The target is the bacterial addiction module toxin RelE: MAYRLRFSPAVNKQIRKLDRPVAARIKRYLMNLDLTNPRSSGKPLAGDGGFWRYRAGDYRILATISDEEIIVLVVAISHRRQVYRQK

The starting antibody Fv, numbered sequentially along each chain, is: VH: QVQLQQSGPRLVRPSQTLSLTCAISGDTSSTGRAFWSWIRQSPSRGLEWLGRTLLVADGFDDYAVSVKSRITVNPDTSRNQFTLQLNSVTPEDTALYYCARERLGPSGGSFYFDYWGQGTLVTVSS VL: QSALTQPASVSGSPGQSITISCTGTSSDVDDLNYVSWYQQHPDKAPKVLLYEANKRPSGVSSRFSGSKSGNTASLTISGLQAEDQADYHCSSYVIVNEWVFGGGTKLTVL

In silico complex, binder last:
Amino acid sequence: MAYRLRFSPAVNKQIRKLDRPVAARIKRYLMNLDLTNPRSSGKPLAGDGGFWRYRAGDYRILATISDEEIIVLVVAISHRRQVYRQK
Amino acid sequence: QVQLQQSGPRLVRPSQTLSLTCAISGDTSSTGRAFWSWIRQSPSRGLEWLGRTLLVADGFDDYAVSVKSRITVNPDTSRNQFTLQLNSVTPEDTALYYCARERLGPSGGSFYFDYWGQGTLVTVSS
Amino acid sequence: QSALTQPASVSGSPGQSITISCTGTSSDVDDLNYVSWYQQHPDKAPKVLLYEANKRPSGVSSRFSGSKSGNTASLTISGLQAEDQADYHCSSYVIVNEWVFGGGTKLTVL
Repeated sequence: MAYRLRFSPAVNKQIRKLDRPVAARIKRYLMNLDLTNPRSSGKPLAGDGGFWRYRAGDYRILATISDEEIIVLVVAISHRRQVYRQK
Repeated sequence: QVQLQQSGPRLVRPSQTLSLTCAISGDTSSTGRAFWSWIRQSPSRGLEWLGRTLLVADGFDDYAVSVKSRITVNPDTSRNQFTLQLNSVTPEDTALYYCARERLGPSGGSFYFDYWGQGTLVTVSS
Repeated sequence: QSALTQPASVSGSPGQSITISCTGTSSDVDDLNYVSWYQQHPDKAPKVLLYEANKRPSGVSSRFSGSKSGNTASLTISGLQAEDQADYHCSSYVIVNEWVFGGGTKLTVL
């Protein structure tokens, strides 16, 4: 049974403001997910019950996966920064 | 029920780093489905969102443009807390600082701030 | 100057209904379906009243209701009580991963 991919309204606005090549890369990555097994790629965040993380190039995609509603909901998109500079 | 308890110094000199800690207690079953934010309040600017992190550090930190060059929000999962660091402070950074939980609404439509710390008034002065 | 504009003050008498507006003033705040509302008593932290324009968290009185028309969201308090005297803030999560708050509205109960 395939999960449905949905975007939160905030993420829809965020995607509209991204550079077109970046938005295309993110959409292409998400369209290529195995929605019959949405956990086959990406990783759970530690200490969870909630968030799953995917990566598309330099962007990280935060989602929730509901097995009850059979939905993958994208709730945030963030640019991968040089993390060591922030710490 | 979640409680947010703030701690940190109330007086900071100009050019120094403001550091505050927010400790999370109570029902921790929902802590993995939230961002954790810092918000400040002053008479001249009202409520100002500063930034957020996930409790597990994984590159989902967002910061307000006005402070982006000076701010870090650090999670500490082992202590169930997160910190604010604001570098190079000036008297304009004098404000009442709050931490808050930024949870996703049940319908997945938007986030909102459902629990707030008690507030810490920080004065930046010589 | 916030991208969300609120009146500085409103007043009402006990038992009346009052309405506080929150208006988007820029293209970055063009969809107020996701406004949240916060009540703040003196020397206290804000407390959420509404999210997603009109939804109430558990434990919030049904006297608080919300609506939206165009680029203006509204908080309505019915059956006004003395303890409703407080500041009220609206907020929205806007483009580029940033939150914006309105300037706040002081409600006086006469």

All structures and binding effects described here are predicted by computation, and none is measured in a laboratory.

The first candidate makes the change VH L104R in CDR-H3, where the leucine rests against target V75. Predicted binding is much weaker, and the leucine stays. The model finds no reliable placement for this antibody. V75 is a nonpolar residue on a strand, so a charged arginine probably loses water there without gaining a partner.

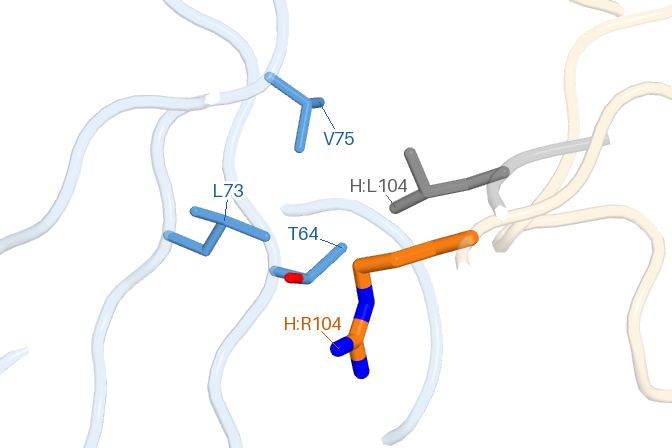
VH L104R is shown near target T64, L73 and V75, with the old side chain gray, the new one orange and target residues blue. Each close-up shows one of several predicted models, with close polar atoms joined by dashes; the description keeps to bonds found in a majority of the models.

In CDR-H2, VH L54N replaces a leucine that lies against target F51 and L62. The result is much weaker predicted binding, with a complex too uncertain to show new contacts. Asparagine is close to leucine in size but polar, which suggests that this patch needs a hydrophobic partner.

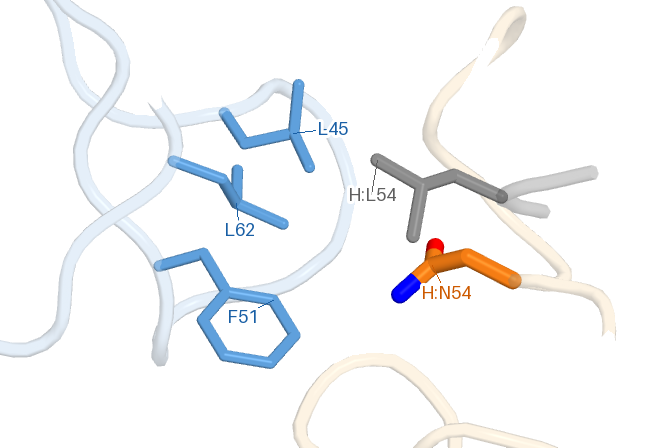
VH L54N is shown beside target L45, F51 and L62.

The next candidate pairs VL D30G in CDR-L1 with VL Y93R in CDR-L3. The aspartate forms a salt bridge with target K13, and the tyrosine touches target A10. Predicted binding is weaker, and no dependable pose emerges. Removing an acid and adding a base may be unfavorable beside a helix bearing lysines, though the two effects cannot be separated.

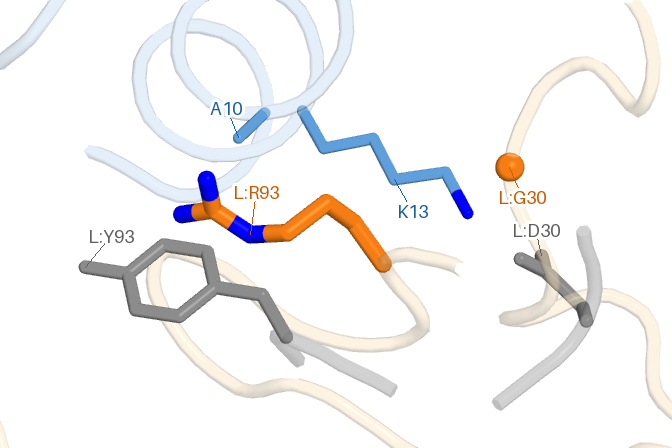
VL Y93R and VL D30G appear with target A10 and K13.

VH S110V in CDR-H3 comes together with VL I95D in CDR-L3. The serine has no consistent target contact, while the isoleucine lies against target K13 and K17. Predicted binding is much stronger, and both changes are carried forward in the best design so far. Neither new residue holds a steady contact, so the contacts do not explain the gain. An aspartate near two lysines could provide longer-range attraction, but neither change can be credited alone.

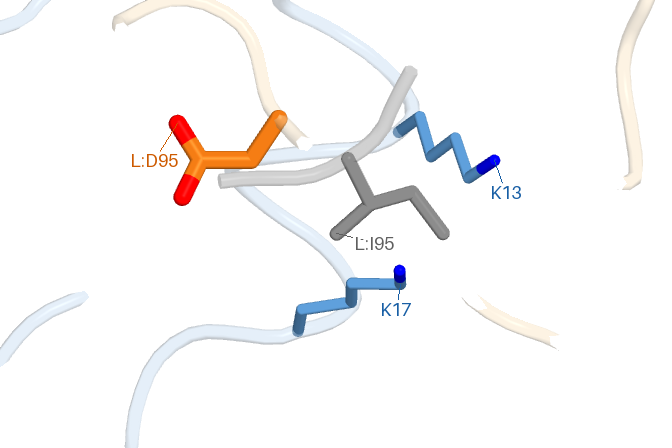
VL I95D is shown with target K13 and K17.

Two neighbors in CDR-H2 change next, as VH F60D and VH D61N. The phenylalanine covers target R60, I61, L62, A76 and S78, and the aspartate grazes target S78 and R81. This candidate has weaker predicted binding and is set aside. VH D60 forms salt bridges with target R53 and R60, VH N61 meets target V83, and VH D58 gains bridges to target R55 and R60. Meanwhile, VH R33 loses its packing against target F51 and T64. The new charge pairs apparently do not repay the loss of broad nonpolar contact.

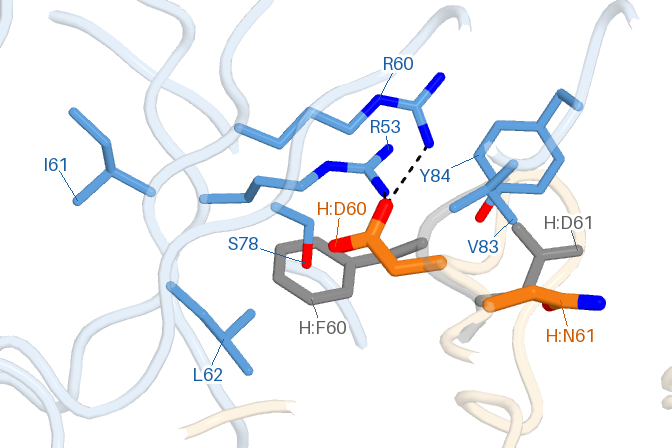
VH F60D and VH D61N appear among target R53, R60, I61, L62, S78 and V83.

VH G109K puts a lysine in CDR-H3, where the glycine only brushes target S8, L73 and V75. Binding is predicted to be much weaker than for the best design so far. The complex cannot be modelled with confidence. There may be little room for a side chain here, or the loop may need a backbone shape that glycine adopts easily.

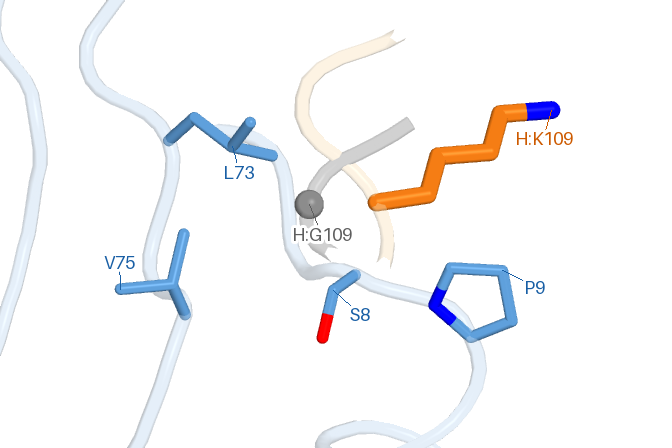
VH G109K is laid onto the earlier design's pose, near target S8, P9, L73 and V75.

In CDR-H1, VH R33K exchanges one positive residue for another. The arginine hydrogen-bonds to the backbone of target G49 and lies along G49, G50, F51 and T64. Predicted binding is about the same, and the arginine is retained. The lysine touches only target G50, while VH D62 and Y63 lose hydrogen bonds to target S78 and R81, respectively. These lost contacts seem to contribute little, a reminder that a visible interaction need not be an important one.

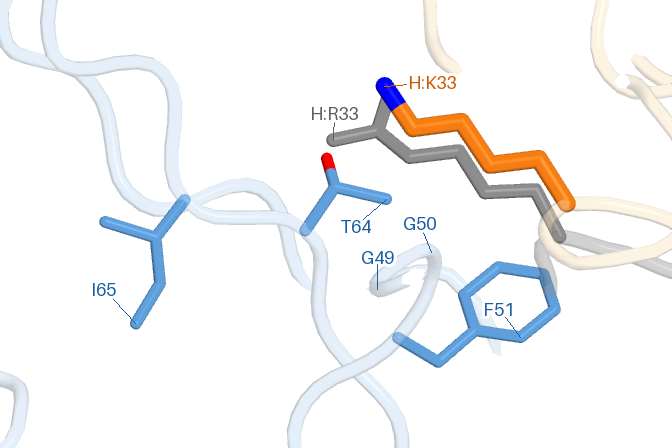
VH R33K is shown beside target G49, G50, F51 and T64.

Another candidate combines VH F35S in CDR-H1 with VH L54H in CDR-H2. Both original residues touch target L62, and the leucine also meets target F51. Predicted binding becomes much weaker, leaving no trustworthy pose. Both replacements are more polar and probably cover this hydrophobic patch poorly. That agrees with VH L54N, although the share due to VH F35S is unknown.

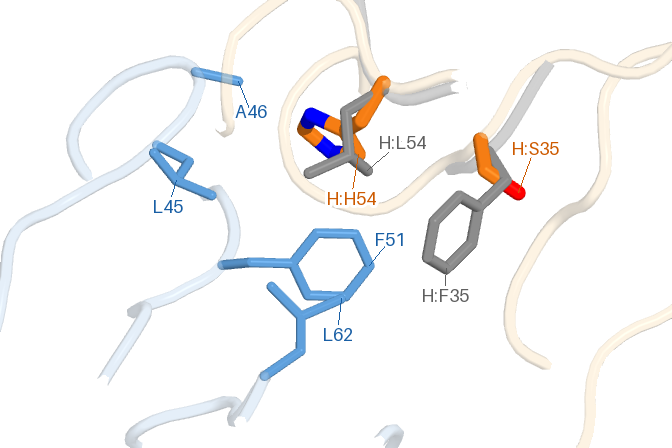
VH L54H and VH F35S are laid onto the earlier design's pose, with target L45, A46, F51 and L62.

VH D58G in CDR-H2 is tried with VH V110S, which restores the starting serine. The aspartate has a salt bridge to target R53 and a backbone hydrogen bond to target R60, while the valine has no regular partner. The pair gives weaker predicted binding. Neither replacement keeps hold of the target, although VL S27 gains a backbone hydrogen bond to target K17. Losing an acid beside arginines is a plausible cause, but the reversal at VH 110 may also contribute.

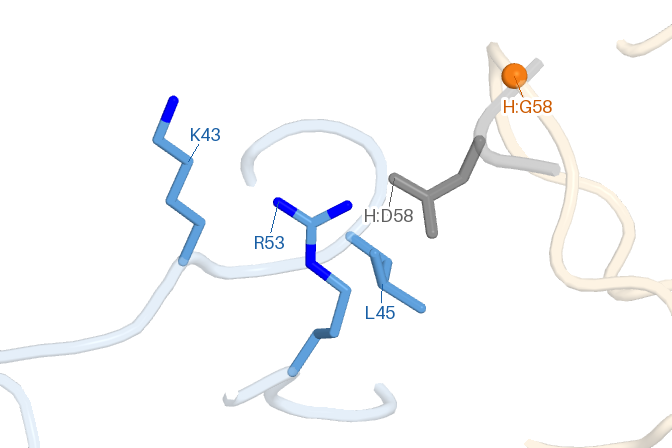
VH D58G appears with target K43, L45 and R53.

VH P106R replaces a CDR-H3 proline that makes no lasting contact with the target. Predicted binding is essentially unchanged, so the proline stays. The arginine finds no partner either, but the pose shifts. VH G59 gains a backbone hydrogen bond to target S78 and VH V110 meets target P9, while VH R33 and D62 give up contacts. Position 106 probably tolerates the change because it lies away from the binding surface.

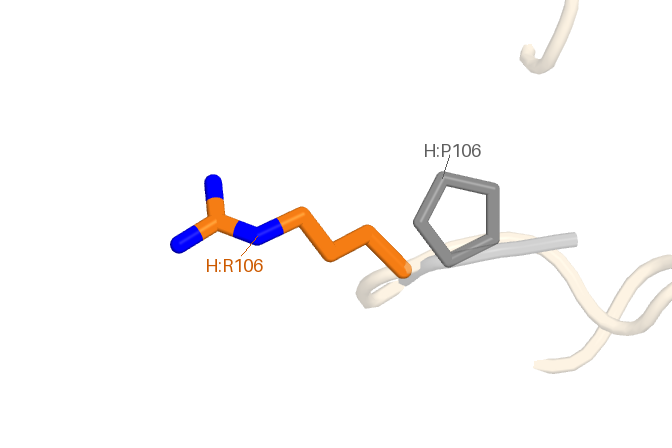
VH P106R is shown with no target residue close enough to draw.

The next candidate carries VH D58Y and VH G109D. The original aspartate bonds with target R53 and R60, and the glycine lightly touches target S8, L73 and V75. Together they make predicted binding much weaker. In a shifted pose, VH Y58 lies against target Y84, R85 and Q86 and hydrogen-bonds to the Q86 backbone. VH D109 forms a salt bridge with target R6 and touches L73. These contacts may come at the expense of a better overall fit, consistent with the earlier losses on replacing this acid or this glycine.

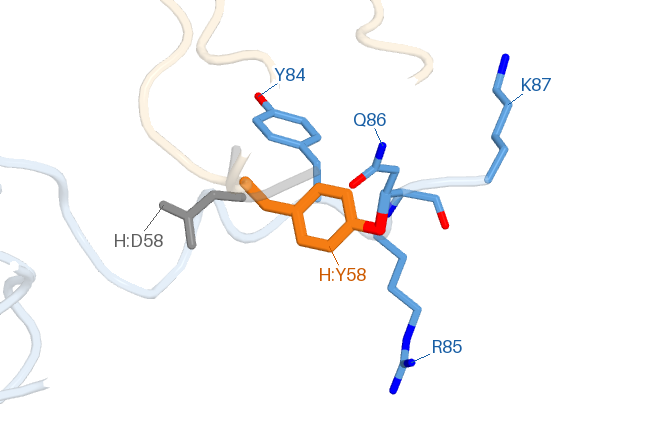
VH D58Y is shown near target Y84, R85, Q86 and K87, with the old binder laid onto the new pose.

VH F60Y is paired with VL N97I in CDR-L3. The phenylalanine spans target R60, I61, L62, A76 and S78, and the asparagine hydrogen-bonds to the backbone of target I77. Predicted binding is much weaker. The tyrosine keeps target R60, L62 and S78 but loses I61 and A76, and the isoleucine only skims target Q14 and I77. The added hydroxyl may unseat the ring, and an isoleucine side chain cannot form a hydrogen bond. Either or both could account for the loss.

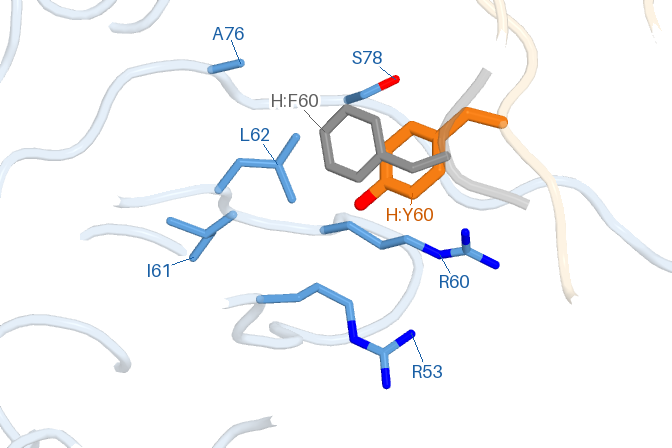
VH F60Y appears among target R53, R60, I61, L62, A76 and S78.

VH R52M in CDR-H2 and VL V96N in CDR-L3 alter residues in faint contact with target A76 and Q14, respectively. Much weaker predicted binding follows, and the antibody's placement is uncertain. Such light contacts do not explain the size of the effect. One or both residues may help hold neighboring loops in shape.

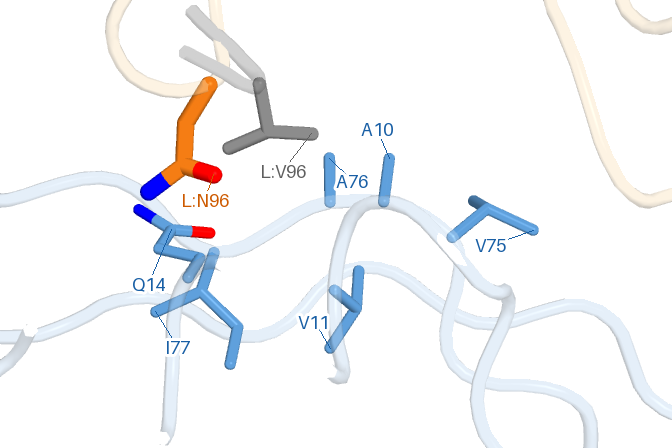
VL V96N is laid onto the earlier design's pose, near target A10, V11, Q14, V75, A76 and I77.

VH F111Y adds a hydroxyl to a CDR-H3 ring that sits against target F51 and V75. This alone makes predicted binding much weaker, with no reliable pose to inspect. The likely difficulty is burying a polar group in a snug, nonpolar site that offers it no hydrogen bond.

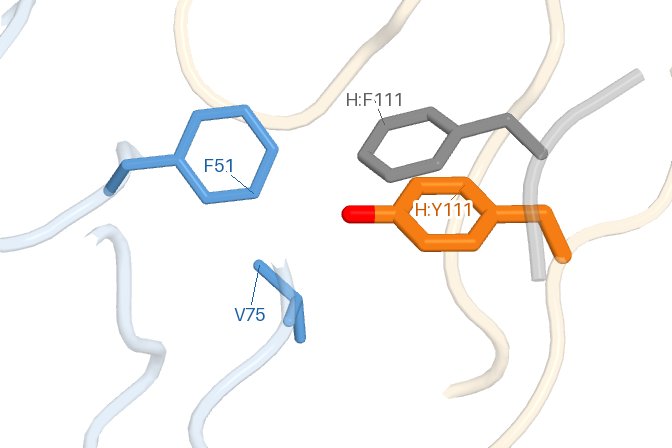
VH F111Y is shown with target F51 and V75.

VH D58N puts a neutral amide in place of the acid that pairs with target R53 and has a backbone hydrogen bond to target R60. Predicted binding is weaker. The asparagine merely grazes target R60 and V83, and VH F60 loses contact with target A76, although VH G59 gains a backbone hydrogen bond to target S78. Because the side chain's shape is nearly preserved, the negative charge probably matters, which also fits the candidates with glycine and tyrosine here.

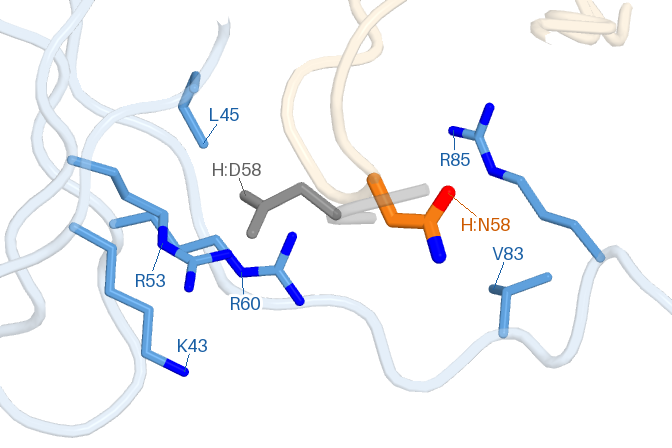
VH D58N appears with target K43, L45, R53, R60, V83 and R85.

VH G108K replaces a CDR-H3 glycine that has no steady contact with the target. Predicted binding is stronger, and the lysine joins the best design so far. It touches target S8, P9 and L73 only lightly, while VH V110 settles against target P9 and VH D62 loses its hydrogen bond to target S78. The lysine forms no salt bridge, so the benefit may be indirect, perhaps through a better-seated loop.

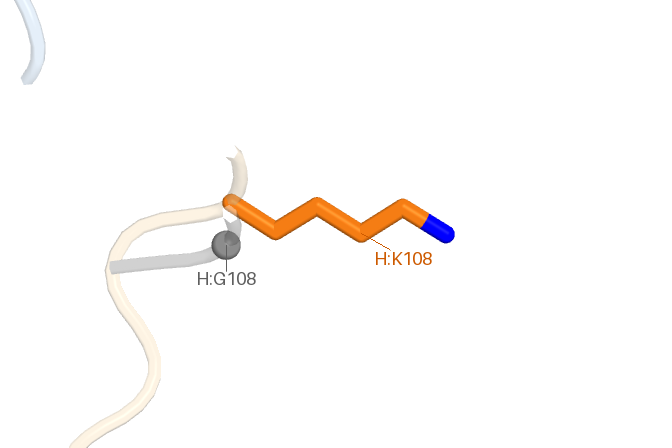
VH G108K is shown with no target residue near enough to be drawn.

VL Y93E places an acid in CDR-L3, where the tyrosine rests on target A10. For this candidate, predicted binding is much weaker. The glutamate still touches A10, so the contacts alone do not explain the drop. Since the candidate with arginine here also loses ground, the position may need a broad, uncharged ring more than a charge of either sign.

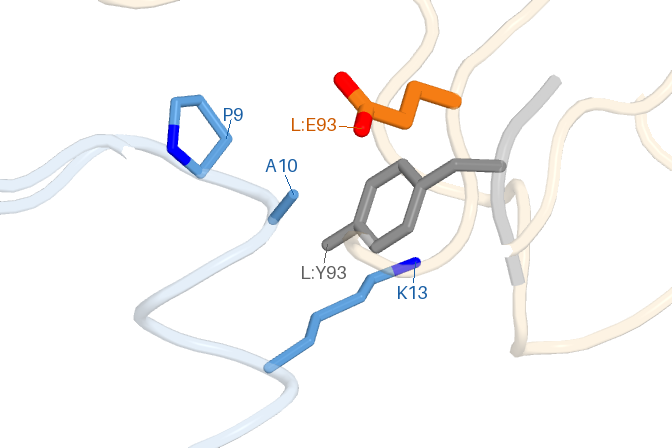
VL Y93E is shown beside target P9, A10 and K13.

The best design overall carries VH G108K, VH S110V and VL I95D: VH: QVQLQQSGPRLVRPSQTLSLTCAISGDTSSTGRAFWSWIRQSPSRGLEWLGRTLLVADGFDDYAVSVKSRITVNPDTSRNQFTLQLNSVTPEDTALYYCARERLGPSKGVFYFDYWGQGTLVTVSS VL: QSALTQPASVSGSPGQSITISCTGTSSDVDDLNYVSWYQQHPDKAPKVLLYEANKRPSGVSSRFSGSKSGNTASLTISGLQAEDQADYHCSSYVDVNEWVFGGGTKLTVL

Its predicted binding is much stronger than that of the starting antibody, and its interface is modelled with moderate confidence. In this model, VL D95 and VL D28 both form salt bridges with target K17. VH D58 keeps its backbone hydrogen bond to target R60, though its salt bridge to R53 is not evident.

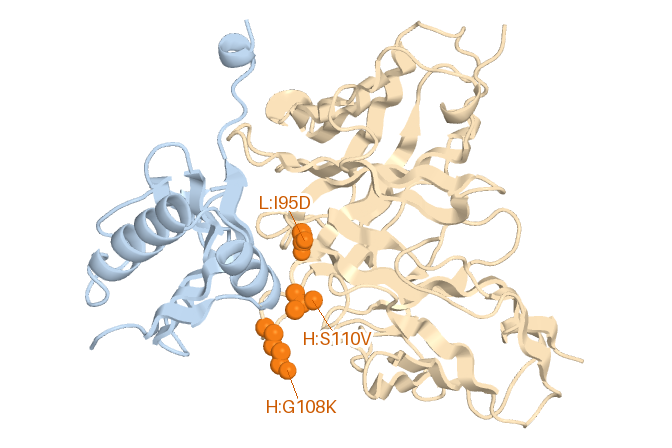
The whole final complex is shown with the target pale blue, the binder pale orange and the side chains that differ from the start as orange spheres.

For this target, the predictions favor hydrophobic cover over the strand residues F51, L62, V75 and A76. Leucines at VH 54 and 104 and phenylalanines at VH 35, 60 and 111 supply it. The evidence is most direct for VH 54, 104 and 111, each changed alone. Around this core, the predictions favor aspartate at VH 58 near target R53 and R60, and tyrosine at VL 93 against target A10. They also favor lysine at VH 108, and the combination of aspartate at VL 95 near target K17 with valine at VH 110 near target P9.

VH 33 tolerates lysine and VH 106 tolerates arginine, with no predicted gain. The changes to avoid, by these predictions, are polar or charged groups in the hydrophobic core, even a single hydroxyl, along with a charge at VL 93, a charged side chain in place of VH G109, and loss of the acid at VH 58.